# Recognition of an acyl-CoA synthetase by a helical minibinder

The target was an acyl-CoA synthetase from Streptomyces, possibly a single domain of the enzyme, and the binder was a helical protein of 92 residues.

Target sequence: MLVLGGQVLRGYWDPAGGVVPPGADGWLATGDLGALDDDGYLTITGRKKEILVTSGGKNVAPAPLESWLRAHPLISQCLVVGDRRPYVGALLTLDAEGVAHWRRMRGGNVAPAGPPAGDEELREVLQRAVDEANRLVSRPESIRRFAILPVDFTEEAGRLTPSMKLRREAIMRDFAREIEGLYAR

Starting binder sequence: SEEEELREFLIHQILKQMQNLFADSDMKVKEEETRKELEKASTESLMLFYLELIAQALGQRLTEGQIRSILAFEVDPEEAEATVRRAIEADR

This is the structural model for those sequences.
């Protein structure tokens, strides 16, 4: 059962092996996950977010930008970078099903022009998503450049944990060239 | 159909957002069971649930502009307007 306040949708989460997050406050639905009556919210207790520091000395929290971008239908994963760099950048991976849906809606029967990572129309949509994410932060904290990666992050490749958390050091090592490209002229 | 395609898209996005919300826990989304429950919901309920999951991921209410931006990807503006109104009311 899904945990919803004023929503009409109900679903199930099994605490023993399901989706119910470990609650820092301890307010979670029991085995049926529907016990949160009036509020109906599934509250996720955030961990302390990492901070990166640009070379200009600006402190930037990656999480708000990453969370907004990850919610976009075309984006699977987002890694915000820029520690000790002149500005904030991002790596984006694509949601294959979201991109397929978008391509069908956009072009009808037009064949795809090639890999999604090189699609200029797709890049324009993602640029708008980045612009919206940047409204969450001050101008010095804004993502200035992003790269669309040709592959998604997976646990099998050592880039996600089993719980789908980013292994940031591994990703930064594996995509160092793409990250350097964000800061090249 | 267009509605069936939209529903499959929404169910995919809902499952993705639920997995993202629980990424820092030892818990996993029971995808098959959750999909079966989502398939029982109306398309409007799927849209509202999707918006709620995004709001929870951000830890804040969505602004009207954010709701319109998200929905403009999936529906025409007039259909989105009714959903925007209900989403704003539900987020009180």
């Amino acid at each position: 059962m899904l945990v919803l306040g004023g929503q009409v949708l109900r679903g199930y989460w099994d605490p023993a092996g399901g989706v119910v997050p470990p609650g820092a406050d301890g307010w979670l639905a029991t085995g049926d996950l529907g016990a949160l009556d009036d509020d109906g919210y599934l509250t996720i207790t955030g961990r302390k977010k990492e901070i990166l520091v640009t070379s200009g000395g600006k402190n930037v929290a990656p999480a708000p930008l990453e969370s907004w971008l990850r919610a976009h239908p075309l984006i699977s994963q987002c890694l915000v970078v820029g520690d000790r760099r002149p500005y904030v950048g991002a790596l984006l991976t694509l949601d294959a099903e979201g991109v397929a849906h978008w391509r069908r809606m956009r072009g009808g029967n037009v064949a795809p022009a090639g890999p999604p990572a090189g699609d200029e129309e797709l890049r324009e949509v993602l640029q708008r998503a980045v612009d919206e994410a940047n409204r969450l932060v001050s101008r010095p904290e804004s993502i200035r450049r992003f790269a669309i990666l040709p592959v998604d992050f997976t646990e099998e490749a050592g880039r996600l944990t089993p719980s789908m958390k980013l292994r940031r050091e591994a990703i930064m090592r594996d995509f160092a060239r793409e990250i350097e490209g964000l800061y090249a002229r | 159909s267009e509605e069936e395609e939209l529903r499959e898209f929404l169910i995919h996005q809902i499952l993705k957002q639920m997995q993202n919300l629980f990424a820092d826990s030892d818990m996993k989304v029971k995808e098959e069971e959750t999909r079966k429950e989502l398939e029982k919901a109306s398309t409007e309920s799927l849209m509202l649930f999707y918006l709620e999951l995004i709001a929870q991921a951000l830890g804040q209410r969505l602004t009207e502009g954010q709701i319109r931006s998200i929905l403009a990807f999936e529906v025409d503006p007039e259909e989105a307007e009714a959903t925007v109104r209900r989403a704003i009311e539900a987020d009180r």

The site centred on a target helix bearing Trp68, Arg70 and Ala71, and on the following loop from His72 to Ile75. Around these lay the target's Asp95, a helix bearing His101 and a strand containing Tyr41. All structures and binding effects were computed rather than measured. Each mutant was compared with the parent sequence, meaning the best design up to that point.

## 1. M27L and Q66F

Together, M27L and Q66F left predicted binding essentially unchanged. In a binder loop, Leu27 lay against target Trp13, whereas methionine had met Pro15. In helix 4, Phe66 gave up the glutamine's contact with target Trp68. The shifted binder gained a salt bridge to target Arg47 but lost hydrogen bonds to Arg70 and Ala71, changes that may have cancelled. Neither mutation was kept.

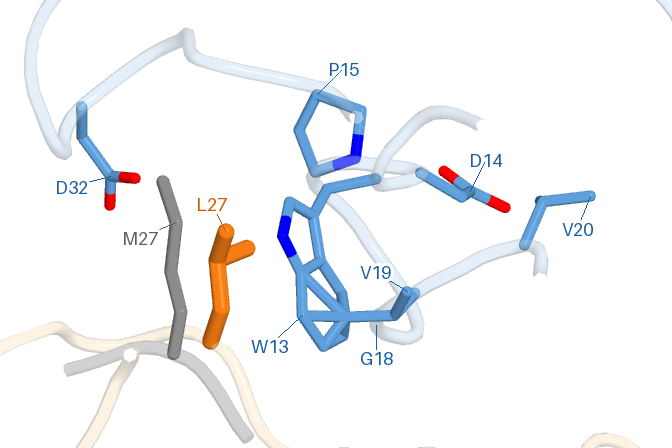
M27L near target Trp13 and Pro15, with the old side chain in gray, the new one in orange and target residues in blue. The close-ups each come from a single predicted structure, whose polar contacts are dashed; the description keeps to bonds found in a majority of the models.

## 2. K16I

K16I seemed to hurt predicted binding severely. From helix 1, the binder's Lys16 had hydrogen-bonded to the backbone of target His72 and Ile75 and formed a salt bridge with Asp95. The mutant could not be placed reliably on the target, probably because isoleucine offers neither a charge nor a side-chain donor. Lysine was retained.

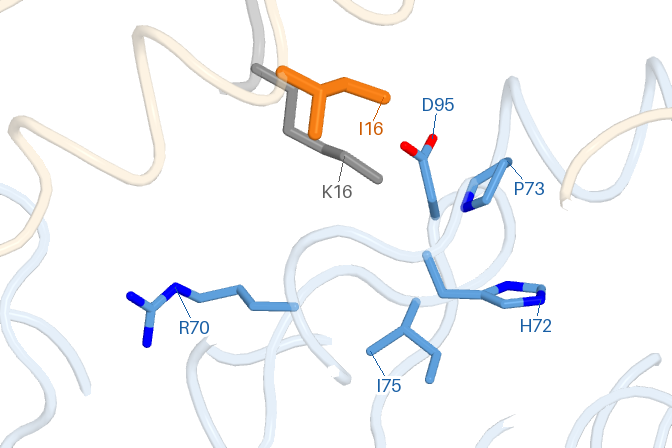
K16I laid onto the parent's pose, near target His72, Ile75 and Asp95.

## 3. K28H

After K28H, the binder was expected to show about the same affinity as the parent sequence. Its loop residue Lys28 had grazed target Gly18, while histidine, in a shifted pose, made backbone-to-backbone hydrogen bonds with Gly17 and Val19. These brought no evident advantage, and the mutation was dropped.

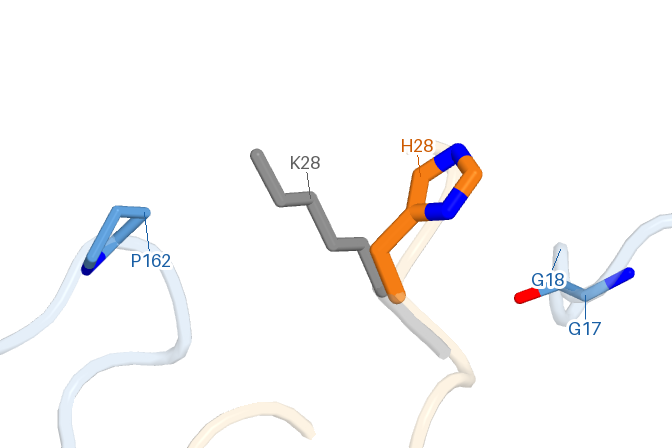
K28H beside target Gly17 and Gly18.

## 4. S45Y

With S45Y on the binder, computed affinity roughly matched that of the parent sequence. Ser45, in helix 3, had no persistent partner, and even the much larger tyrosine only brushed target Leu9 and Gly23. The position appeared peripheral, and serine stayed.

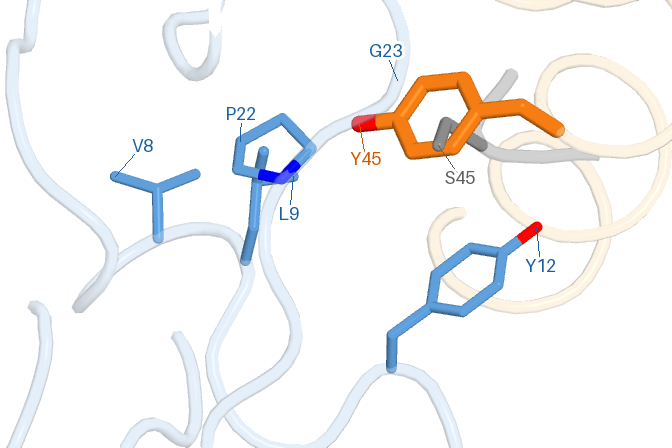
S45Y near target Leu9 and Gly23.

## 5. M18L

Binding was modelled for M18L, which neither helped nor hurt appreciably. This helix 1 position exchanged a glancing contact with target Val19 for one with Leu28, so neither hydrophobic side chain seemed to contribute much. The pose moved, and binder Ser69 lost its hydrogen bond to target Glu132. The parent sequence stood.

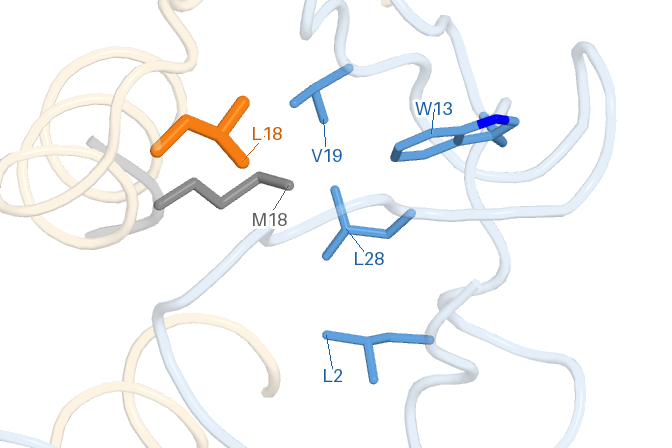
M18L near target Val19 and Leu28.

## 6. M27I and E74V

Versus the parent sequence, the mutant carrying M27I and E74V was predicted to bind far better. Loop residue 27 left target Pro15 to rest against Asp32 and Leu33. In helix 4, where Glu74 had skimmed target Pro73, Val74 hydrogen-bonded through its backbone to His101.

The shifted pose also engaged the target strand more fully: binder Gln56 bonded to the backbone of Gly40 and lay against Tyr41, which also bonded to the backbone of binder Arg61. Some packing was lost elsewhere. The gain may have come from this reseating, and could not be assigned to either mutation alone. Both were carried forward.

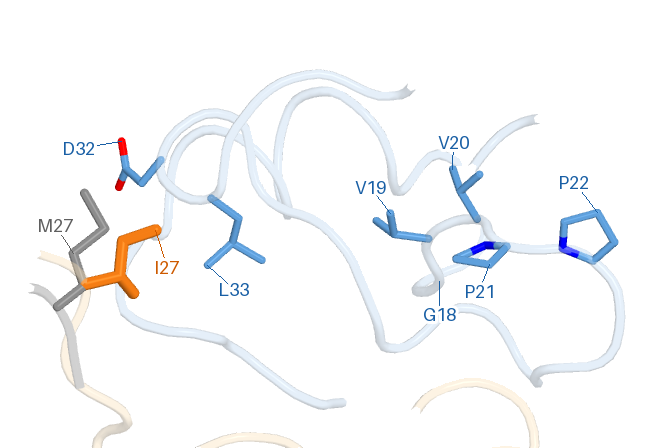
M27I with target Val19, Asp32 and Leu33.

## 7. L62F

L62F greatly weakened predicted binding. In the loop after helix 3, phenylalanine pressed against target Trp68, which leucine had hardly reached. However, the binder moved, its Gln66 left Trp68, and its Gln17 and Ser69 lost hydrogen bonds to target Arg70 and Glu132. The ring apparently displaced more useful contacts than it created, and was rejected.

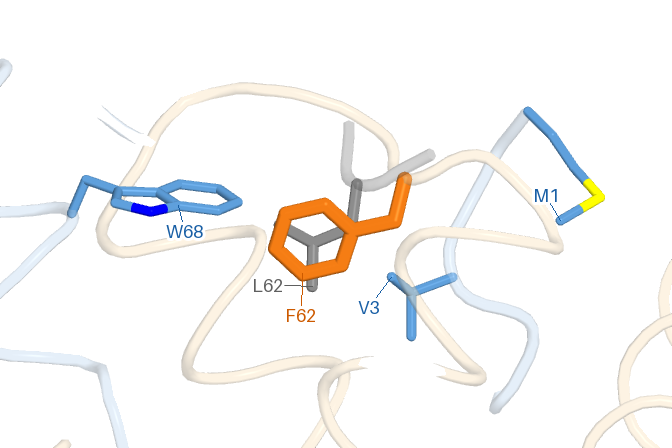
L62F beside target Trp68.

## 8. Q56G and V75A

Q56G with V75A appeared to do great harm to modelled binding. In helix 3, glycine lost the glutamine's hydrogen bonds to the backbone of target Gly40 and Leu42, along with its packing against Tyr41. Binder loop residue 75 remained at the fringe of target Met105. Loss of the strand contacts was the likelier cause, perhaps compounded by glycine's low helix propensity, although the mutations were not separated. Neither was kept.

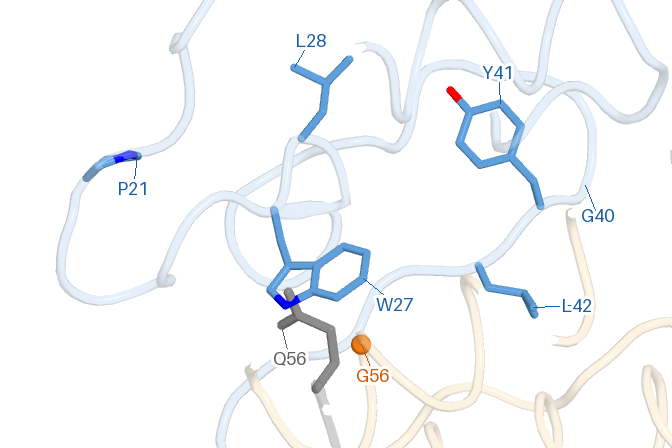
Q56G beside target Gly40, Tyr41 and Leu42.

## 9. E37L and Y50W

After E37L and Y50W, the binder showed a predicted loss in affinity relative to the parent sequence. Leu37 gave a previously unengaged helix 2 position a contact with target Val20. In helix 3, Trp50 settled on target Pro73, which tyrosine had only brushed. The accompanying shift parted binder Ile27 from target Leu33 and binder Gln56 from target Gly40, which may have outweighed the new packing. Both mutations were discarded.

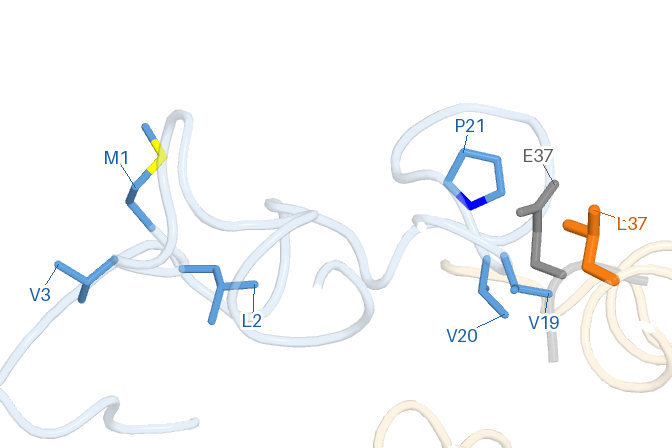
E37L near target Val19, Val20 and Pro21.

## 10. Q17F

With Q17F, computed affinity fell far below that of the parent sequence. Gln17, in helix 1, had touched target Ala71 and hydrogen-bonded to the backbone of Arg70. Phenylalanine lay against both but could not supply that bond, and in the altered pose binder Gln56 lost its hold on the target strand. Both losses plausibly contributed, and glutamine was retained.

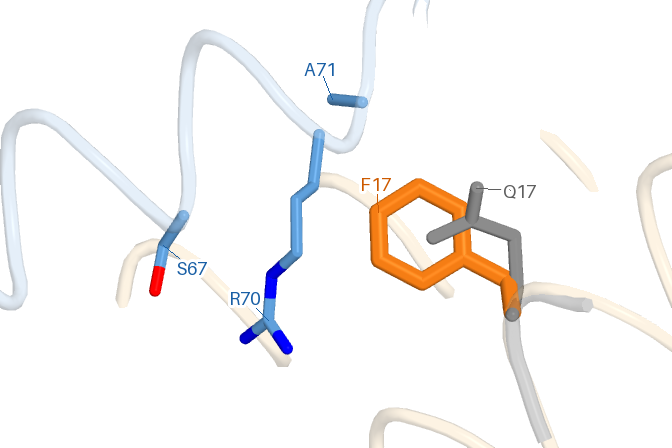
Q17F beside target Arg70 and Ala71.

## 11. K16R

Binding was modelled for K16R, which helped. Arginine preserved the lysine's salt bridge to target Asp95 and its hydrogen bonds to the backbone of His72 and Ile75, while also reaching the backbone of Arg70. Its broad guanidinium group probably suited the carbonyls exposed at the end of the target helix. The backbone of binder Leu21 and Ala23 also gained bonds to target Arg47. This mutant became the parent sequence.

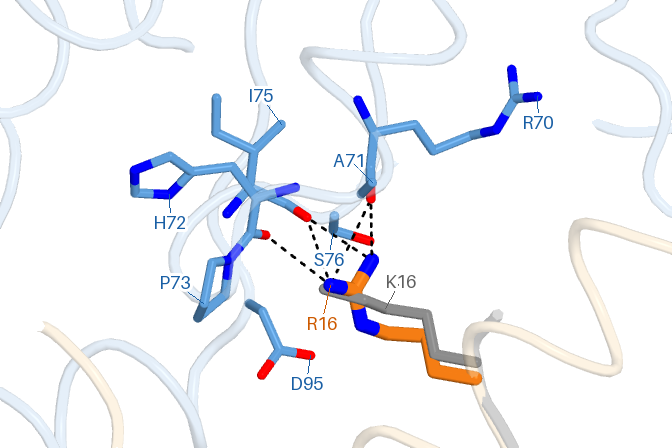
K16R with target Arg70, His72, Ile75 and Asp95.

## 12. V75E

Against the parent sequence, V75E was predicted to bind worse. Both side chains at this loop position made only marginal contact with target Met105. The pose shifted and binder Phe9 lost contact with target Gly98, but other contacts formed, leaving no clear explanation. Valine stayed.

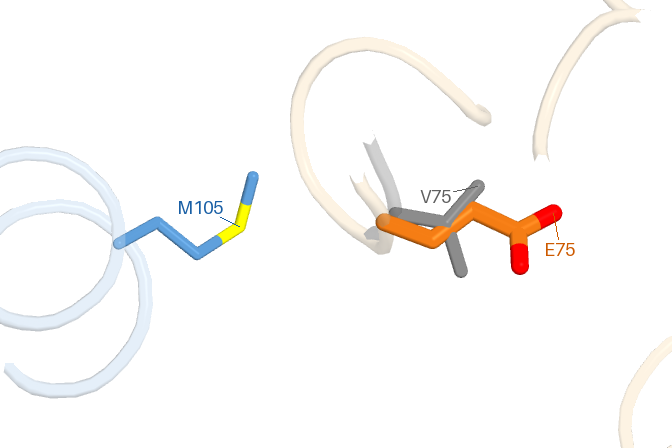
V75E near target Met105.

## 13. L51Y

L51Y sharply weakened predicted binding. Neither residue at this helix 3 position made lasting contact with the target, yet binder Ala23 lost its bond to target Arg47 and binder Asp24 moved from target Lys165 to Arg47. Tyrosine may have disturbed the binder's own packing, though the contacts did not establish this. The mutation was rejected.

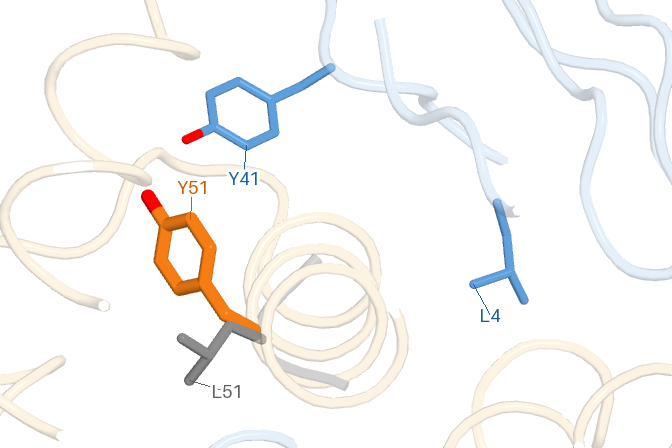
L51Y with target Leu4 and Tyr41.

## 14. Q60R

Q60R seemed neutral for predicted binding. This binder loop residue hydrogen-bonded to target Tyr41 through its backbone both before and after, which probably explained the tolerance for a different side chain. The mutation was not carried forward.

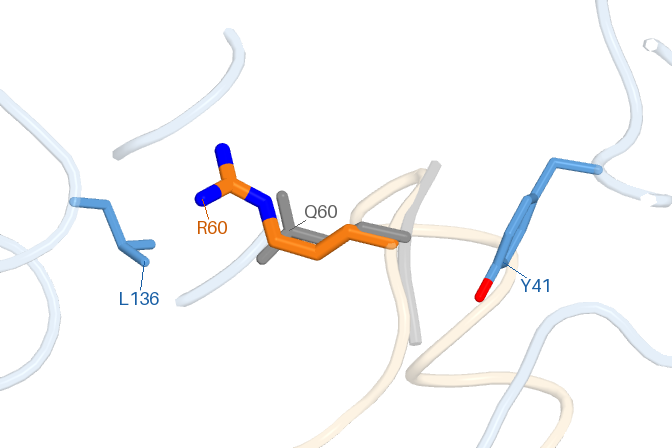
Q60R near target Tyr41 and Leu136.

## 15. V74Q

After V74Q, the binder was expected to show a large loss in affinity relative to the parent sequence. The backbone hydrogen bond from helix 4 to target His101 disappeared, leaving only faint contacts with Pro73, His101 and Met105. Glutamate had also lacked this bond, suggesting that compact valine positioned the backbone better than a long polar side chain. Valine was retained.

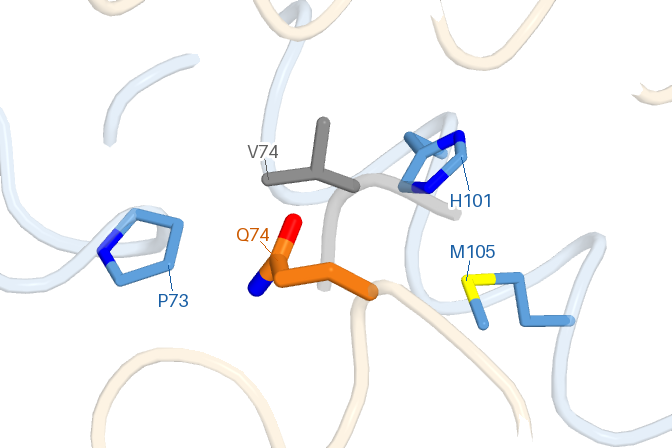
V74Q among target Pro73, His101 and Met105.

## 16. Q13R

With Q13R, computed affinity rose above that of the parent sequence. Gln13, in helix 1, had hydrogen-bonded to the backbone of target Pro73. Arginine lay against that proline, bonded to the backbone of Arg70, Ala71, His72 and Ile75, and formed a salt bridge with Asp95.

As the pose shifted, binder Arg16 gave up its bonds to that stretch of backbone and turned to target Ser76. Arg13 thus took over the carbonyl cluster, perhaps from a better angle. Q13R was carried forward.

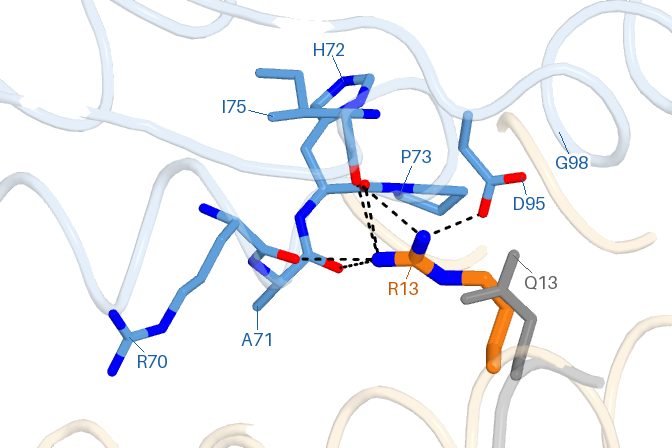
Q13R with target Arg70, Ala71, His72, Pro73, Ile75 and Asp95.

## 17. Q66R and F73I

Binding was modelled for Q66R with F73I, a pairing that hurt. Both lay in helix 4. Arg66 kept the contact with target Trp68, reached Leu136 and formed a salt bridge with Glu132, which lost its bond to binder Ser69. Ile73 still met target His72, Pro73, Leu74 and Trp102 but, unlike phenylalanine, fell short of Val125. Poorer filling of this pocket or the rearrangement at Glu132 could have been responsible. Neither mutation was kept.

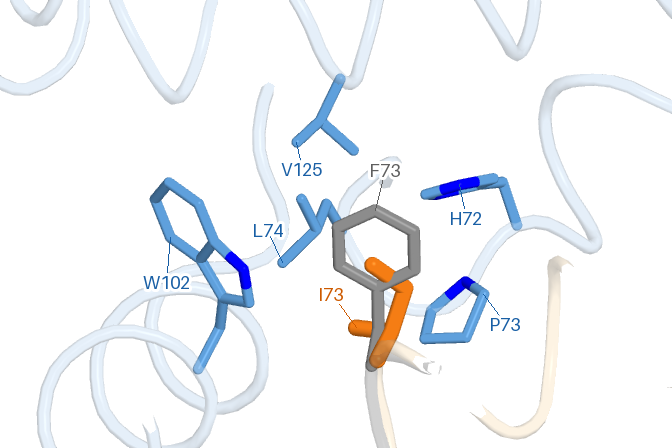
F73I among target Leu74, Trp102 and Val125.

## 18. H12K and L58I

Versus the parent sequence, the mutant with H12K and L58I was predicted to bind worse. In helix 1, His12 had packed and hydrogen-bonded with target Asp95 and Glu97, whereas lysine made only a salt bridge to Glu97. In helix 3, Ile58 kept the leucine's contacts with target Ser67 and Trp68 and added Leu136. The pose shifted, and binder Ala23 lost its bond to target Ser163. Histidine's fit may have mattered more than a full charge, but neither mutation was tested alone. Both were dropped.

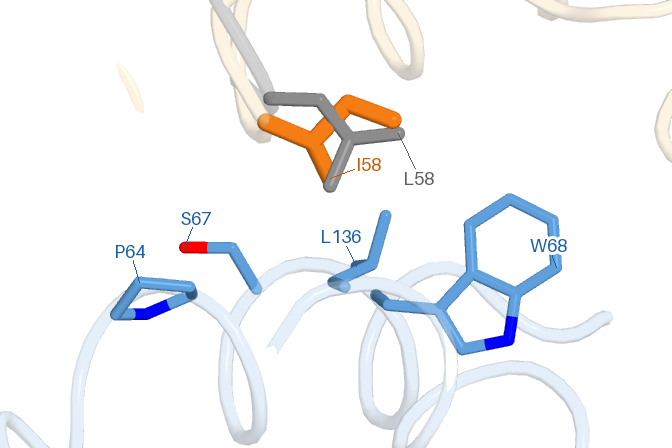
L58I near target Ser67, Trp68 and Leu136.

## The resulting design and the preferences of the site

The best design carried Q13R, K16R, M27I and E74V. It was predicted to bind far better than the starting sequence, and its interface was modelled with confidence.

Final binder sequence: SEEEELREFLIHRILRQMQNLFADSDIKVKEEETRKELEKASTESLMLFYLELIAQALGQRLTEGQIRSILAFVVDPEEAEATVRRAIEADR

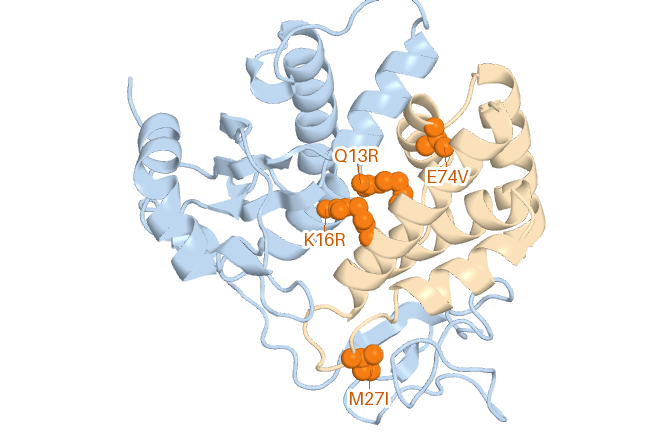
The final complex, with the target in pale blue, the binder in pale orange and side chains that differ from the start as orange spheres.

The predictions favored hydrogen-bond donors on binder helix 1, facing the target backbone from Arg70 to Ile75 and the nearby Ser76 and Asp95. Arginine was preferred at positions 13 and 16 and glutamine at 17, with histidine retained at 12. Further along the binder, Gln56 and the backbone of residues 60 and 61 held the target strand around Tyr41.

The favored nonpolar contacts placed binder Ile27 against target Leu33, binder Leu58 and Ile70 against target Trp68, and binder Phe73 in the pocket lined by target Trp102 and Val125. Compact valine suited binder position 74, whose backbone met target His101.

The predictions disfavored hydrophobic replacements at binder positions 16 and 17, aromatic bulk at 51 and 62, long polar side chains at 74, glutamate at 75 and, probably, removal of the side chain at 56. Extra packing tended not to pay when it cost established hydrogen bonds to the target backbone.